Scientist: The target is RlpA, a probable endolytic peptidoglycan transglycosylase from Romeriopsis navalis, possibly just one domain of it. What is the site like?

Colleague: It spans loops, strands and a short helical stretch, with several aromatic and charged side chains.

Scientist: The target sequence is: MPQLLGDQMAIQQGKQMLMSITPAVTSQFDQHPHRLIANWANHIRMVAGAAPLALAQAQKHMYKVIETSDVDRGTASWYGPYFHGRLTANGEIYNQYDLTAAHRTLPLGSFVQVTNRENGRSIVVRVNDRGPYYDEDSRIIDLSYKAAQILHGEDRGVMPIELVVLEARPAFPTTRPIAPQTVALNNTF

The starting design, a 92-residue minibinder, is: MDKERAREILRDLKEKPGNHAILKLLGEVVQDEYHATSDPDAKAELYAIGEALLEAAEDPETFGEATVEIIDAHPRFGQKLFDALEALHARQ

Predicted structure:
Amino acid sequence: MPQLLGDQMAIQQGKQMLMSITPAVTSQFDQHPHRLIANWANHIRMVAGAAPLALAQAQKHMYKVIETSDVDRGTASWYGPYFHGRLTANGEIYNQYDLTAAHRTLPLGSFVQVTNRENGRSIVVRVNDRGPYYDEDSRIIDLSYKAAQILHGEDRGVMPIELVVLEARPAFPTTRPIAPQTVALNNTF
Amino acid sequence: MDKERAREILRDLKEKPGNHAILKLLGEVVQDEYHATSDPDAKAELYAIGEALLEAAEDPETFGEATVEIIDAHPRFGQKLFDALEALHARQ
Repeated sequence: MPQLLGDQMAIQQGKQMLMSITPAVTSQFDQHPHRLIANWANHIRMVAGAAPLALAQAQKHMYKVIETSDVDRGTASWYGPYFHGRLTANGEIYNQYDLTAAHRTLPLGSFVQVTNRENGRSIVVRVNDRGPYYDEDSRIIDLSYKAAQILHGEDRGVMPIELVVLEARPAFPTTRPIAPQTVALNNTF
Repeated sequence: MDKERAREILRDLKEKPGNHAILKLLGEVVQDEYHATSDPDAKAELYAIGEALLEAAEDPETFGEATVEIIDAHPRFGQKLFDALEALHARQ
């Protein structure tokens, strides 16, 4: 299963860490790091006879979140490239390659699943900003550029979406993690 | 565009919801227009407007007046930007 370890991503099987991947390695690919690790996890899962994960499923495991019954439908837009490097409402620096979004009312730090209703593609984004403020009757979320690109909606300006609010996964009895063996990508690719 | 009315609106919007929301709104309009046109001259002008707005936002004290001047200097898109400010203002 995909996991987050600080600025690194890992693939774990039960308590055992199988690999970890650094930003220096993932930056060498055109795919977003979350899609890249989902693809690598799916190669391992296929060999082990497990079903593949969709991107949003992998992200929900990594973020330790589950779907709620809080669902909304509307239009998504996205940030233009010139916002890159500006502060968001929660004081973060907007990075157009991160999977983030603006929402008018959800708590900052919330996770949501966004589905492009035209093609069925889904992604999980973290709310770190306020808005959209333009066309408020229709627009319910404003996506980072990379999030819109993954949903295949960036060339249209806006897209019809379904938004599902996510919440922290209920605590389970801890399976104590095995001490991780960190394997840099240069050692495994 | 009535520049004094624009100054009034931007003063009010600076107080609520704040300059961050003004910049975000105007950026949303610029982005929409950028995607709506295939005219390379329009795309270049919209890009210049966006960069000017970002530069103006670096000084919160002068952002409102700089925004008025940017909108006034770009009559092709300025009315749409002003209309968006009025719509946001009316929702406050």

Colleague: All structures and binding outcomes here are computed, and none is confirmed by experiment. Each variant is compared with the parent, the best design so far.

Scientist: Take E28F. In binder helix 2, E28 touches target P132 and Y134, hydrogen-bonds to the backbone of Y133 and Y134, and lies near the similarly charged D142. Is the variant predicted to be stronger or weaker?

Colleague: Neither, so the parent stays. F28 lies against target S77, W78, Y79, F83, Y134 and D142, while binder K24 gains polar bonds to target Y79, D129 and R130. These gains may offset the lost backbone bonds.

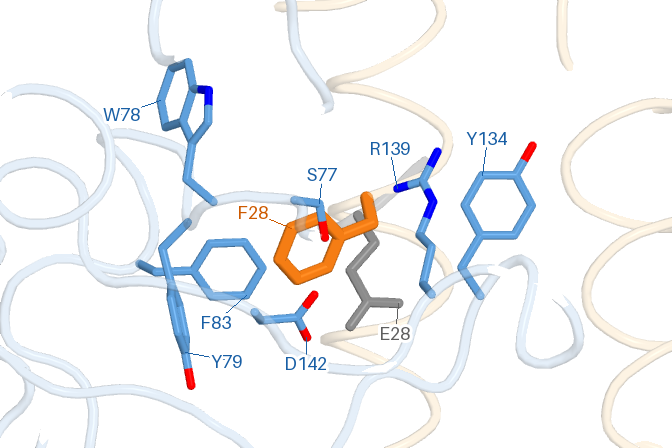
E28F beside target W78, Y79, F83 and Y134, with the old side chain gray, the new one orange and target residues blue. The close-ups each come from a single predicted structure, whose polar contacts are dashed; the text counts only contacts that most of the models share.

Scientist: Q31, also in helix 2, rests on target G80. Would you expect Q31H to help engagement?

Colleague: Yes, it should help, and this variant becomes the parent. H31 hydrogen-bonds to target S77 and the backbone of W78 and G157, and binder H35 now touches target R156. Histidine probably suits the spot because its ring can both pack and hydrogen-bond.

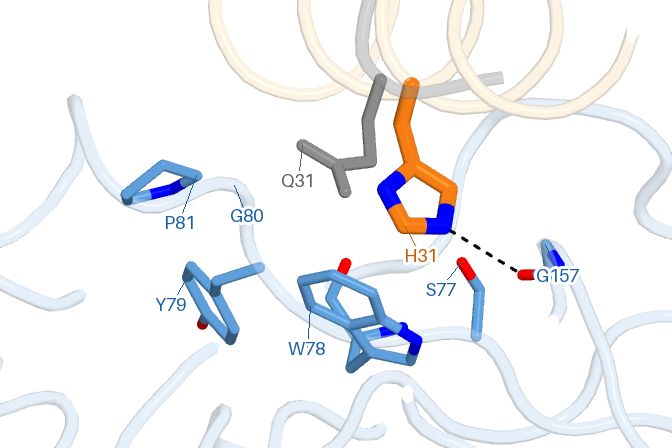
Q31H with target S77, W78, G80 and G157.

Scientist: L25, in helix 2, sits against target Y133 and Y134. Is L25F predicted to be better, worse or a tie?

Colleague: Worse. F25 touches the same tyrosines, but binder A84 loses contact with target Y134. The larger ring may disturb a close fit.

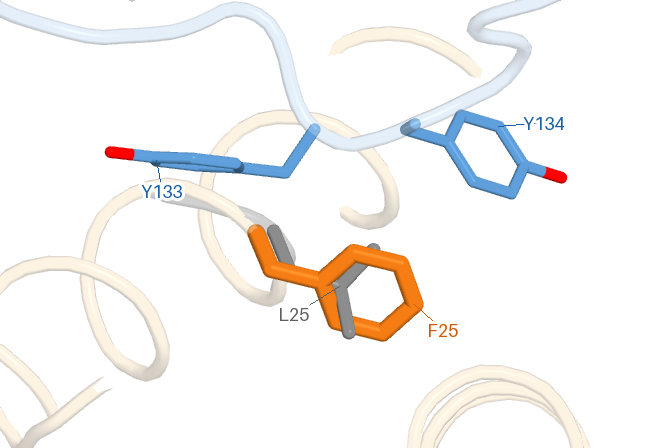
L25F with target Y133 and Y134.

Scientist: H35, further along that helix, contacts target W78, R156 and G157. Does H35S gain affinity?

Colleague: No, predicted affinity is about the same. S35 makes no lasting target contact, and binder H31 trades its links to target S77 and G157 for G80 and Y82. Histidine 35 apparently adds little, or the rearrangement compensates.

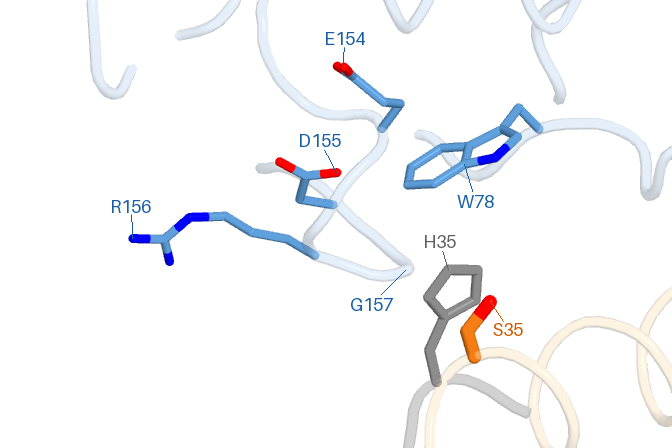
H35S with target W78, R156 and G157.

Scientist: E28Q alters the glutamate that bonds to the backbone of target Y133 and Y134. Stronger or weaker?

Colleague: Weaker, by prediction. Q28 keeps only its packing on target Y134. Binder K24 gains bonds to target Y79 and D129, but binder H31 loses target S77 and G157. Removing the charge near target D142 seems not to repay the lost hydrogen bonds.

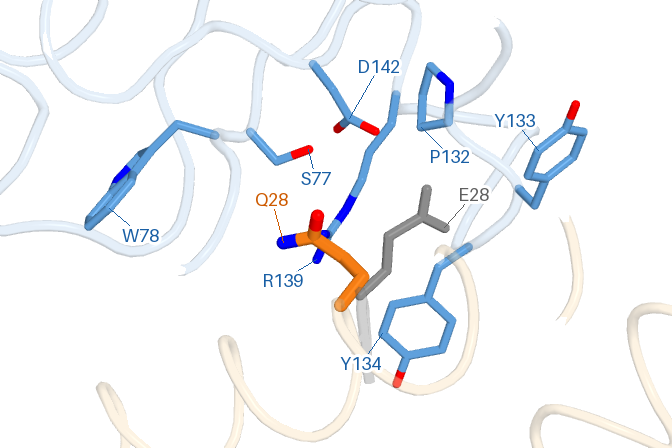
E28Q with target P132, Y133, Y134 and D142.

Scientist: Should L25H help, replacing the leucine against target Y133 and Y134?

Colleague: No, it is expected to hinder engagement severely. No reliable bound arrangement emerges, so there are no contacts to interpret. A polar ring may be a poor substitute in this hydrophobic contact.

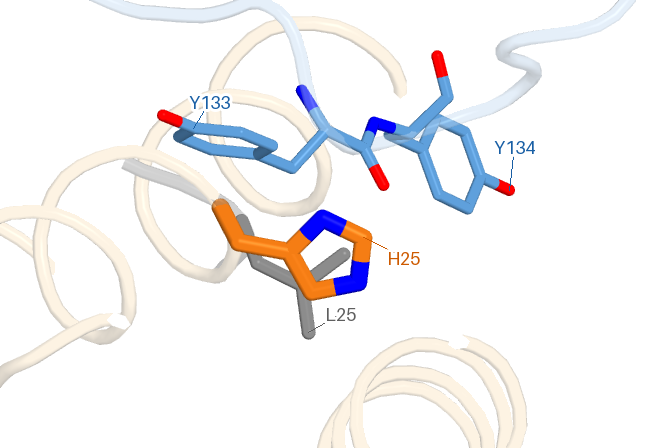
L25H with target Y133 and Y134.

Scientist: K24, in helix 2, lies along target Y79 and Y133 and forms a salt bridge with D142. Is K24L better, worse or a tie?

Colleague: The prediction is worse. L24 touches target Y79, F83 and Y133, but the salt bridge goes, and binder Y47 loses target Y82. Leucine can mimic lysine's hydrocarbon stem, but the missing charge probably matters.

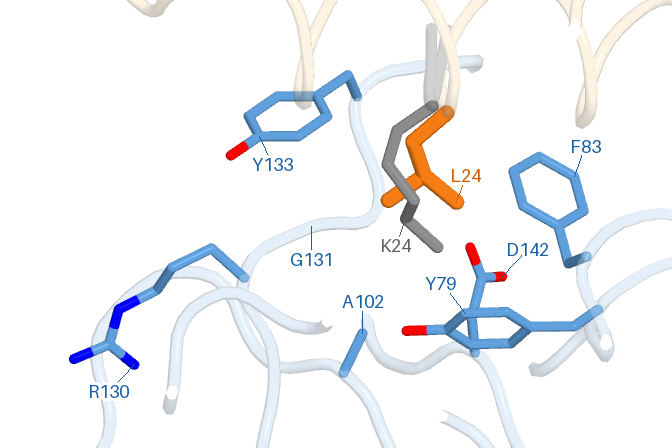
K24L with target Y79, F83, Y133 and D142.

Scientist: Does E28L raise affinity, replacing the glutamate bonded to the target's Y133 and Y134 backbone?

Colleague: No, predicted affinity falls sharply, and the binder's placement becomes uncertain. Leucine cannot make those side-chain hydrogen bonds, and presumably lacks the broad packing that lets phenylalanine compensate.

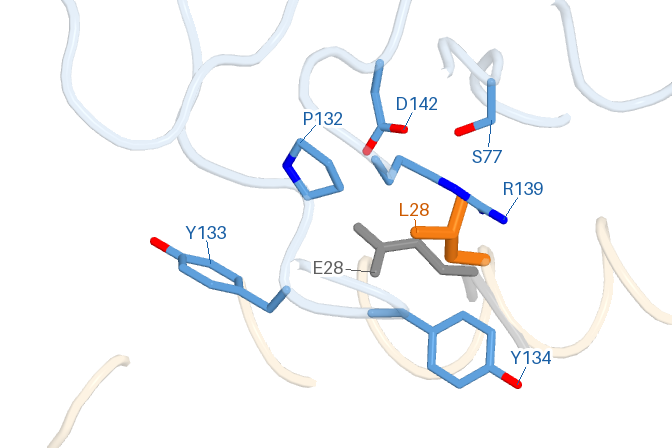
E28L with target P132, Y133 and Y134.

Scientist: A21, early in helix 2, touches target Y133. Does A21L make a stronger or weaker binder?

Colleague: A much weaker one, as modelled, with no dependable complex to inspect. There may be room for little more than a methyl group beside that tyrosine.

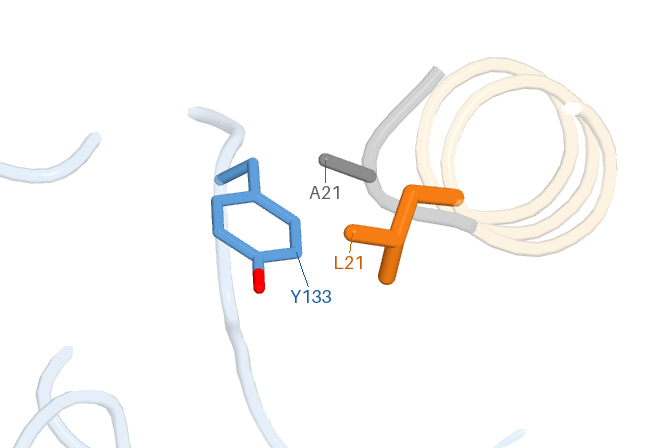
A21L with target Y133.

Scientist: Would you expect L25Y to help where leucine meets target Y133 and Y134?

Colleague: No, it should hinder engagement badly, and no convincing binding mode appears. All three rings fare worse than leucine, the more polar ones most of all, suggesting that both shape and polarity matter.

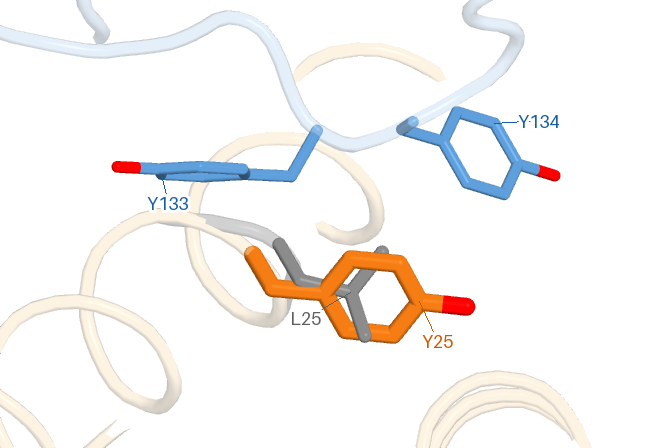
L25Y with target Y133 and Y134.

Scientist: H35F changes the histidine against target W78, R156 and G157. Better, worse or a tie?

Colleague: Better in the predictions, so it joins Q31H in the parent. F35 keeps those contacts and adds target D155, while binder L23 touches target R86. Since serine ties with histidine, the gain plausibly comes from a more hydrophobic ring covering this patch.

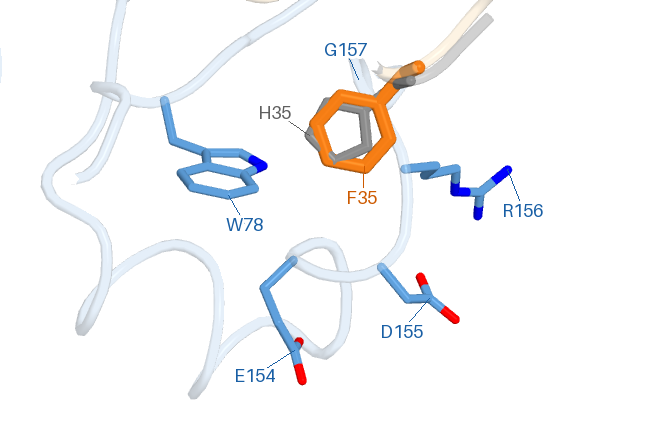
H35F with target W78, D155, R156 and G157.

Scientist: E51, in binder helix 3, only grazes target Y82. Does E51S improve affinity?

Colleague: No, computed affinity is essentially unchanged, and the parent stays. S51 also just brushes that tyrosine, so neither side chain seems to contribute much.

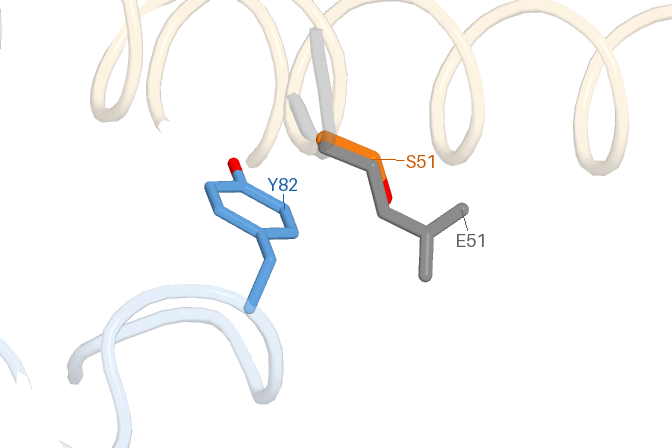
E51S with target Y82.

Scientist: A84, in binder helix 5, rests against target Y134. Is A84L stronger or weaker?

Colleague: It is predicted to be weaker. L84 still touches that tyrosine and gains no new partner. Crowding is possible, but the contacts don't explain the loss.

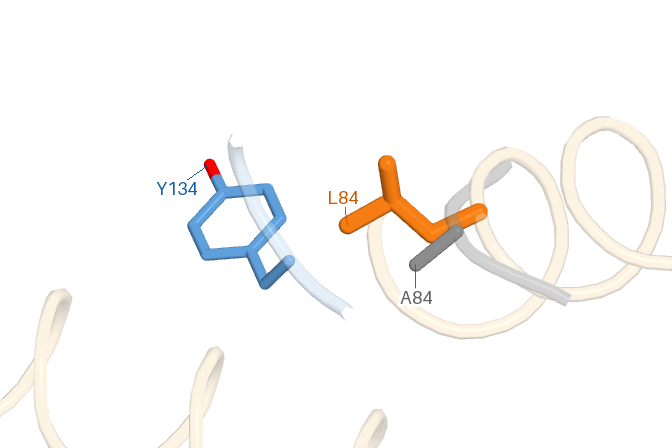
A84L with target Y134.

Scientist: In this parent, K24 contacts target Y79, F83 and Y133 and pairs with D142. Should K24W help?

Colleague: No, it is expected to hinder engagement greatly. W24 touches the same aromatics and hydrogen-bonds to target Y79, but the salt bridge disappears, as does binder G27's backbone bond to target Y82. As with leucine, the charge is missing, and the extra bulk may also shift the helix.

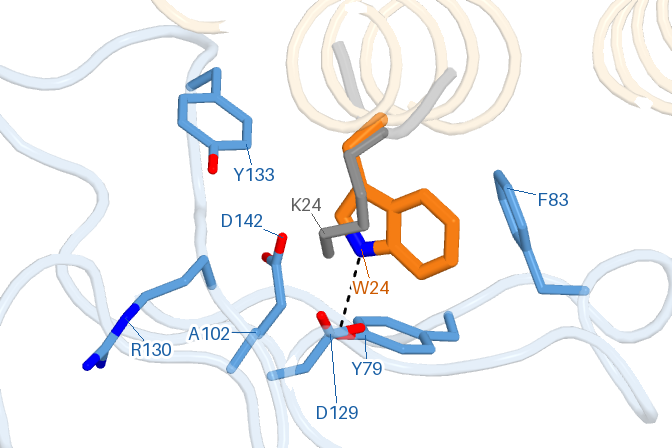
K24W with target Y79, F83, Y133 and D142.

Scientist: Consider E28Q on the parent carrying F35, where E28 still bonds to the backbone of target Y133 and Y134. Better, worse or a tie?

Colleague: Far worse, by prediction. Q28 again retains only its contact with target Y134, and binder K24 again gains target Y79 and D129. The lost backbone bonds are the likely cost in both parents, though the contacts don't show why the drop is larger here.

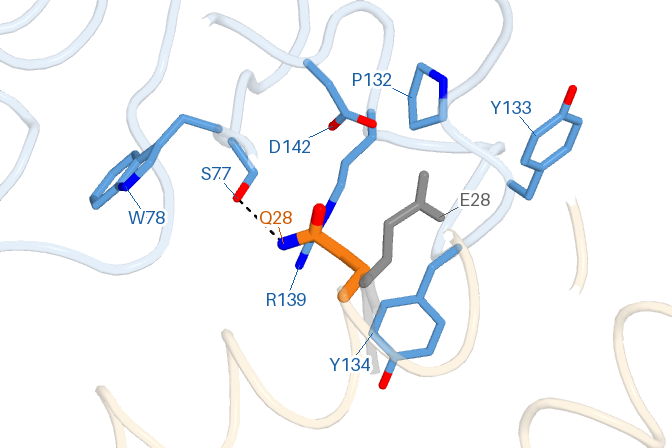
E28Q with target P132, Y133, Y134 and D142.

Scientist: G50, in helix 3, hardly reaches target Y82. Does G50I gain affinity?

Colleague: Yes, predicted affinity improves greatly, and this becomes the parent. I50 packs against target Y82. Binder H31 gains a backbone hydrogen bond with that tyrosine and binder L88 meets target Y133, though binder L23 loses target R86. Isoleucine probably fills space that glycine leaves empty, and replacing glycine may also steady the helix.

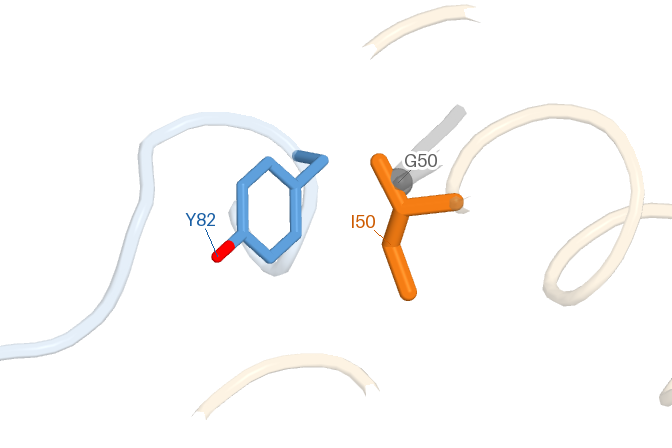
G50I with target Y82.

Scientist: V29, in helix 2, touches target Y134. Is V29K stronger or weaker?

Colleague: Neither; it is modelled as binding equivalently, so valine stays. K29 keeps the contact and adds a hydrogen bond to that tyrosine. Such a bond may gain little if it competes with water.

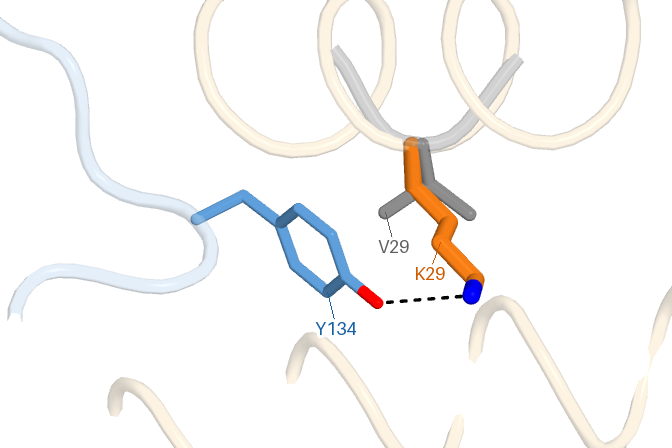
V29K with target Y134.

Scientist: A57, in helix 3, makes only glancing contact with target R86. Would you expect A57S to help?

Colleague: No, predicted engagement seems unaffected, and the edit is not kept. S57 has no persistent target contact, which fits a position at the margin of the interface.

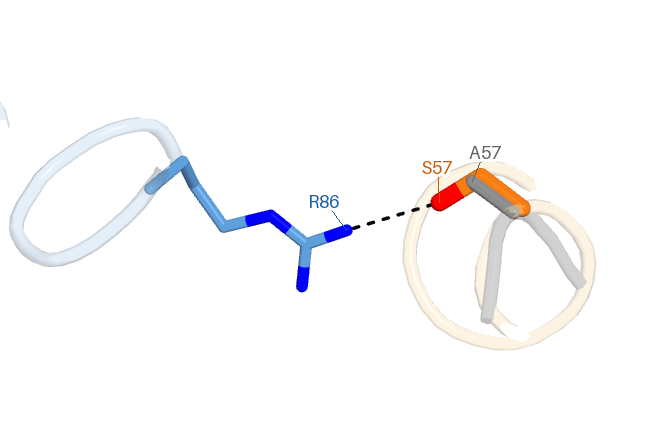
A57S with target R86.

Scientist: Which design is best overall?

Colleague: The one carrying Q31H, H35F and G50I. It is predicted to bind far better than the start, with a confidently modelled interface.

Its sequence is: MDKERAREILRDLKEKPGNHAILKLLGEVVHDEYFATSDPDAKAELYAIIEALLEAAEDPETFGEATVEIIDAHPRFGQKLFDALEALHARQ

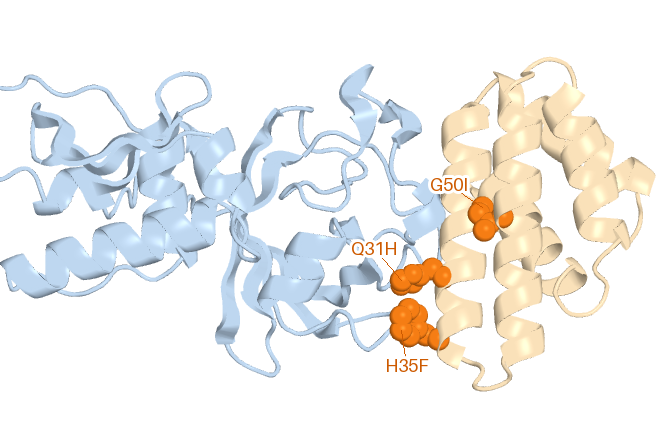
The whole final complex, with the target pale blue, the binder pale orange and side chains that differ from the start shown as orange spheres.

Scientist: What does this target want from a binder?

Colleague: The predictions favor an interface carried by binder helix 2, with support from helices 3 and 5. They favor histidine at binder position 31, bonding to target S77 and the nearby backbone, and phenylalanine at 35, covering target W78 and D155 through G157. At binder position 50 they favor isoleucine against target Y82, which binder V30, Y47 and L54 also touch.

They favor keeping binder K24, which combines aromatic contacts with a salt bridge to target D142, and binder E28, which bonds to the backbone of target Y133 and Y134. Phenylalanine is the only tested replacement that matches E28. Against those two tyrosines, the binder does best with alanine at 21 and 84 and leucine at 25.

On the binder, the predictions argue against leucine at 21 or 84, rings at 25, hydrophobic replacements for K24, and glutamine or leucine at 28. Positions 29, 51 and 57 tolerate the edits tried, without a predicted gain.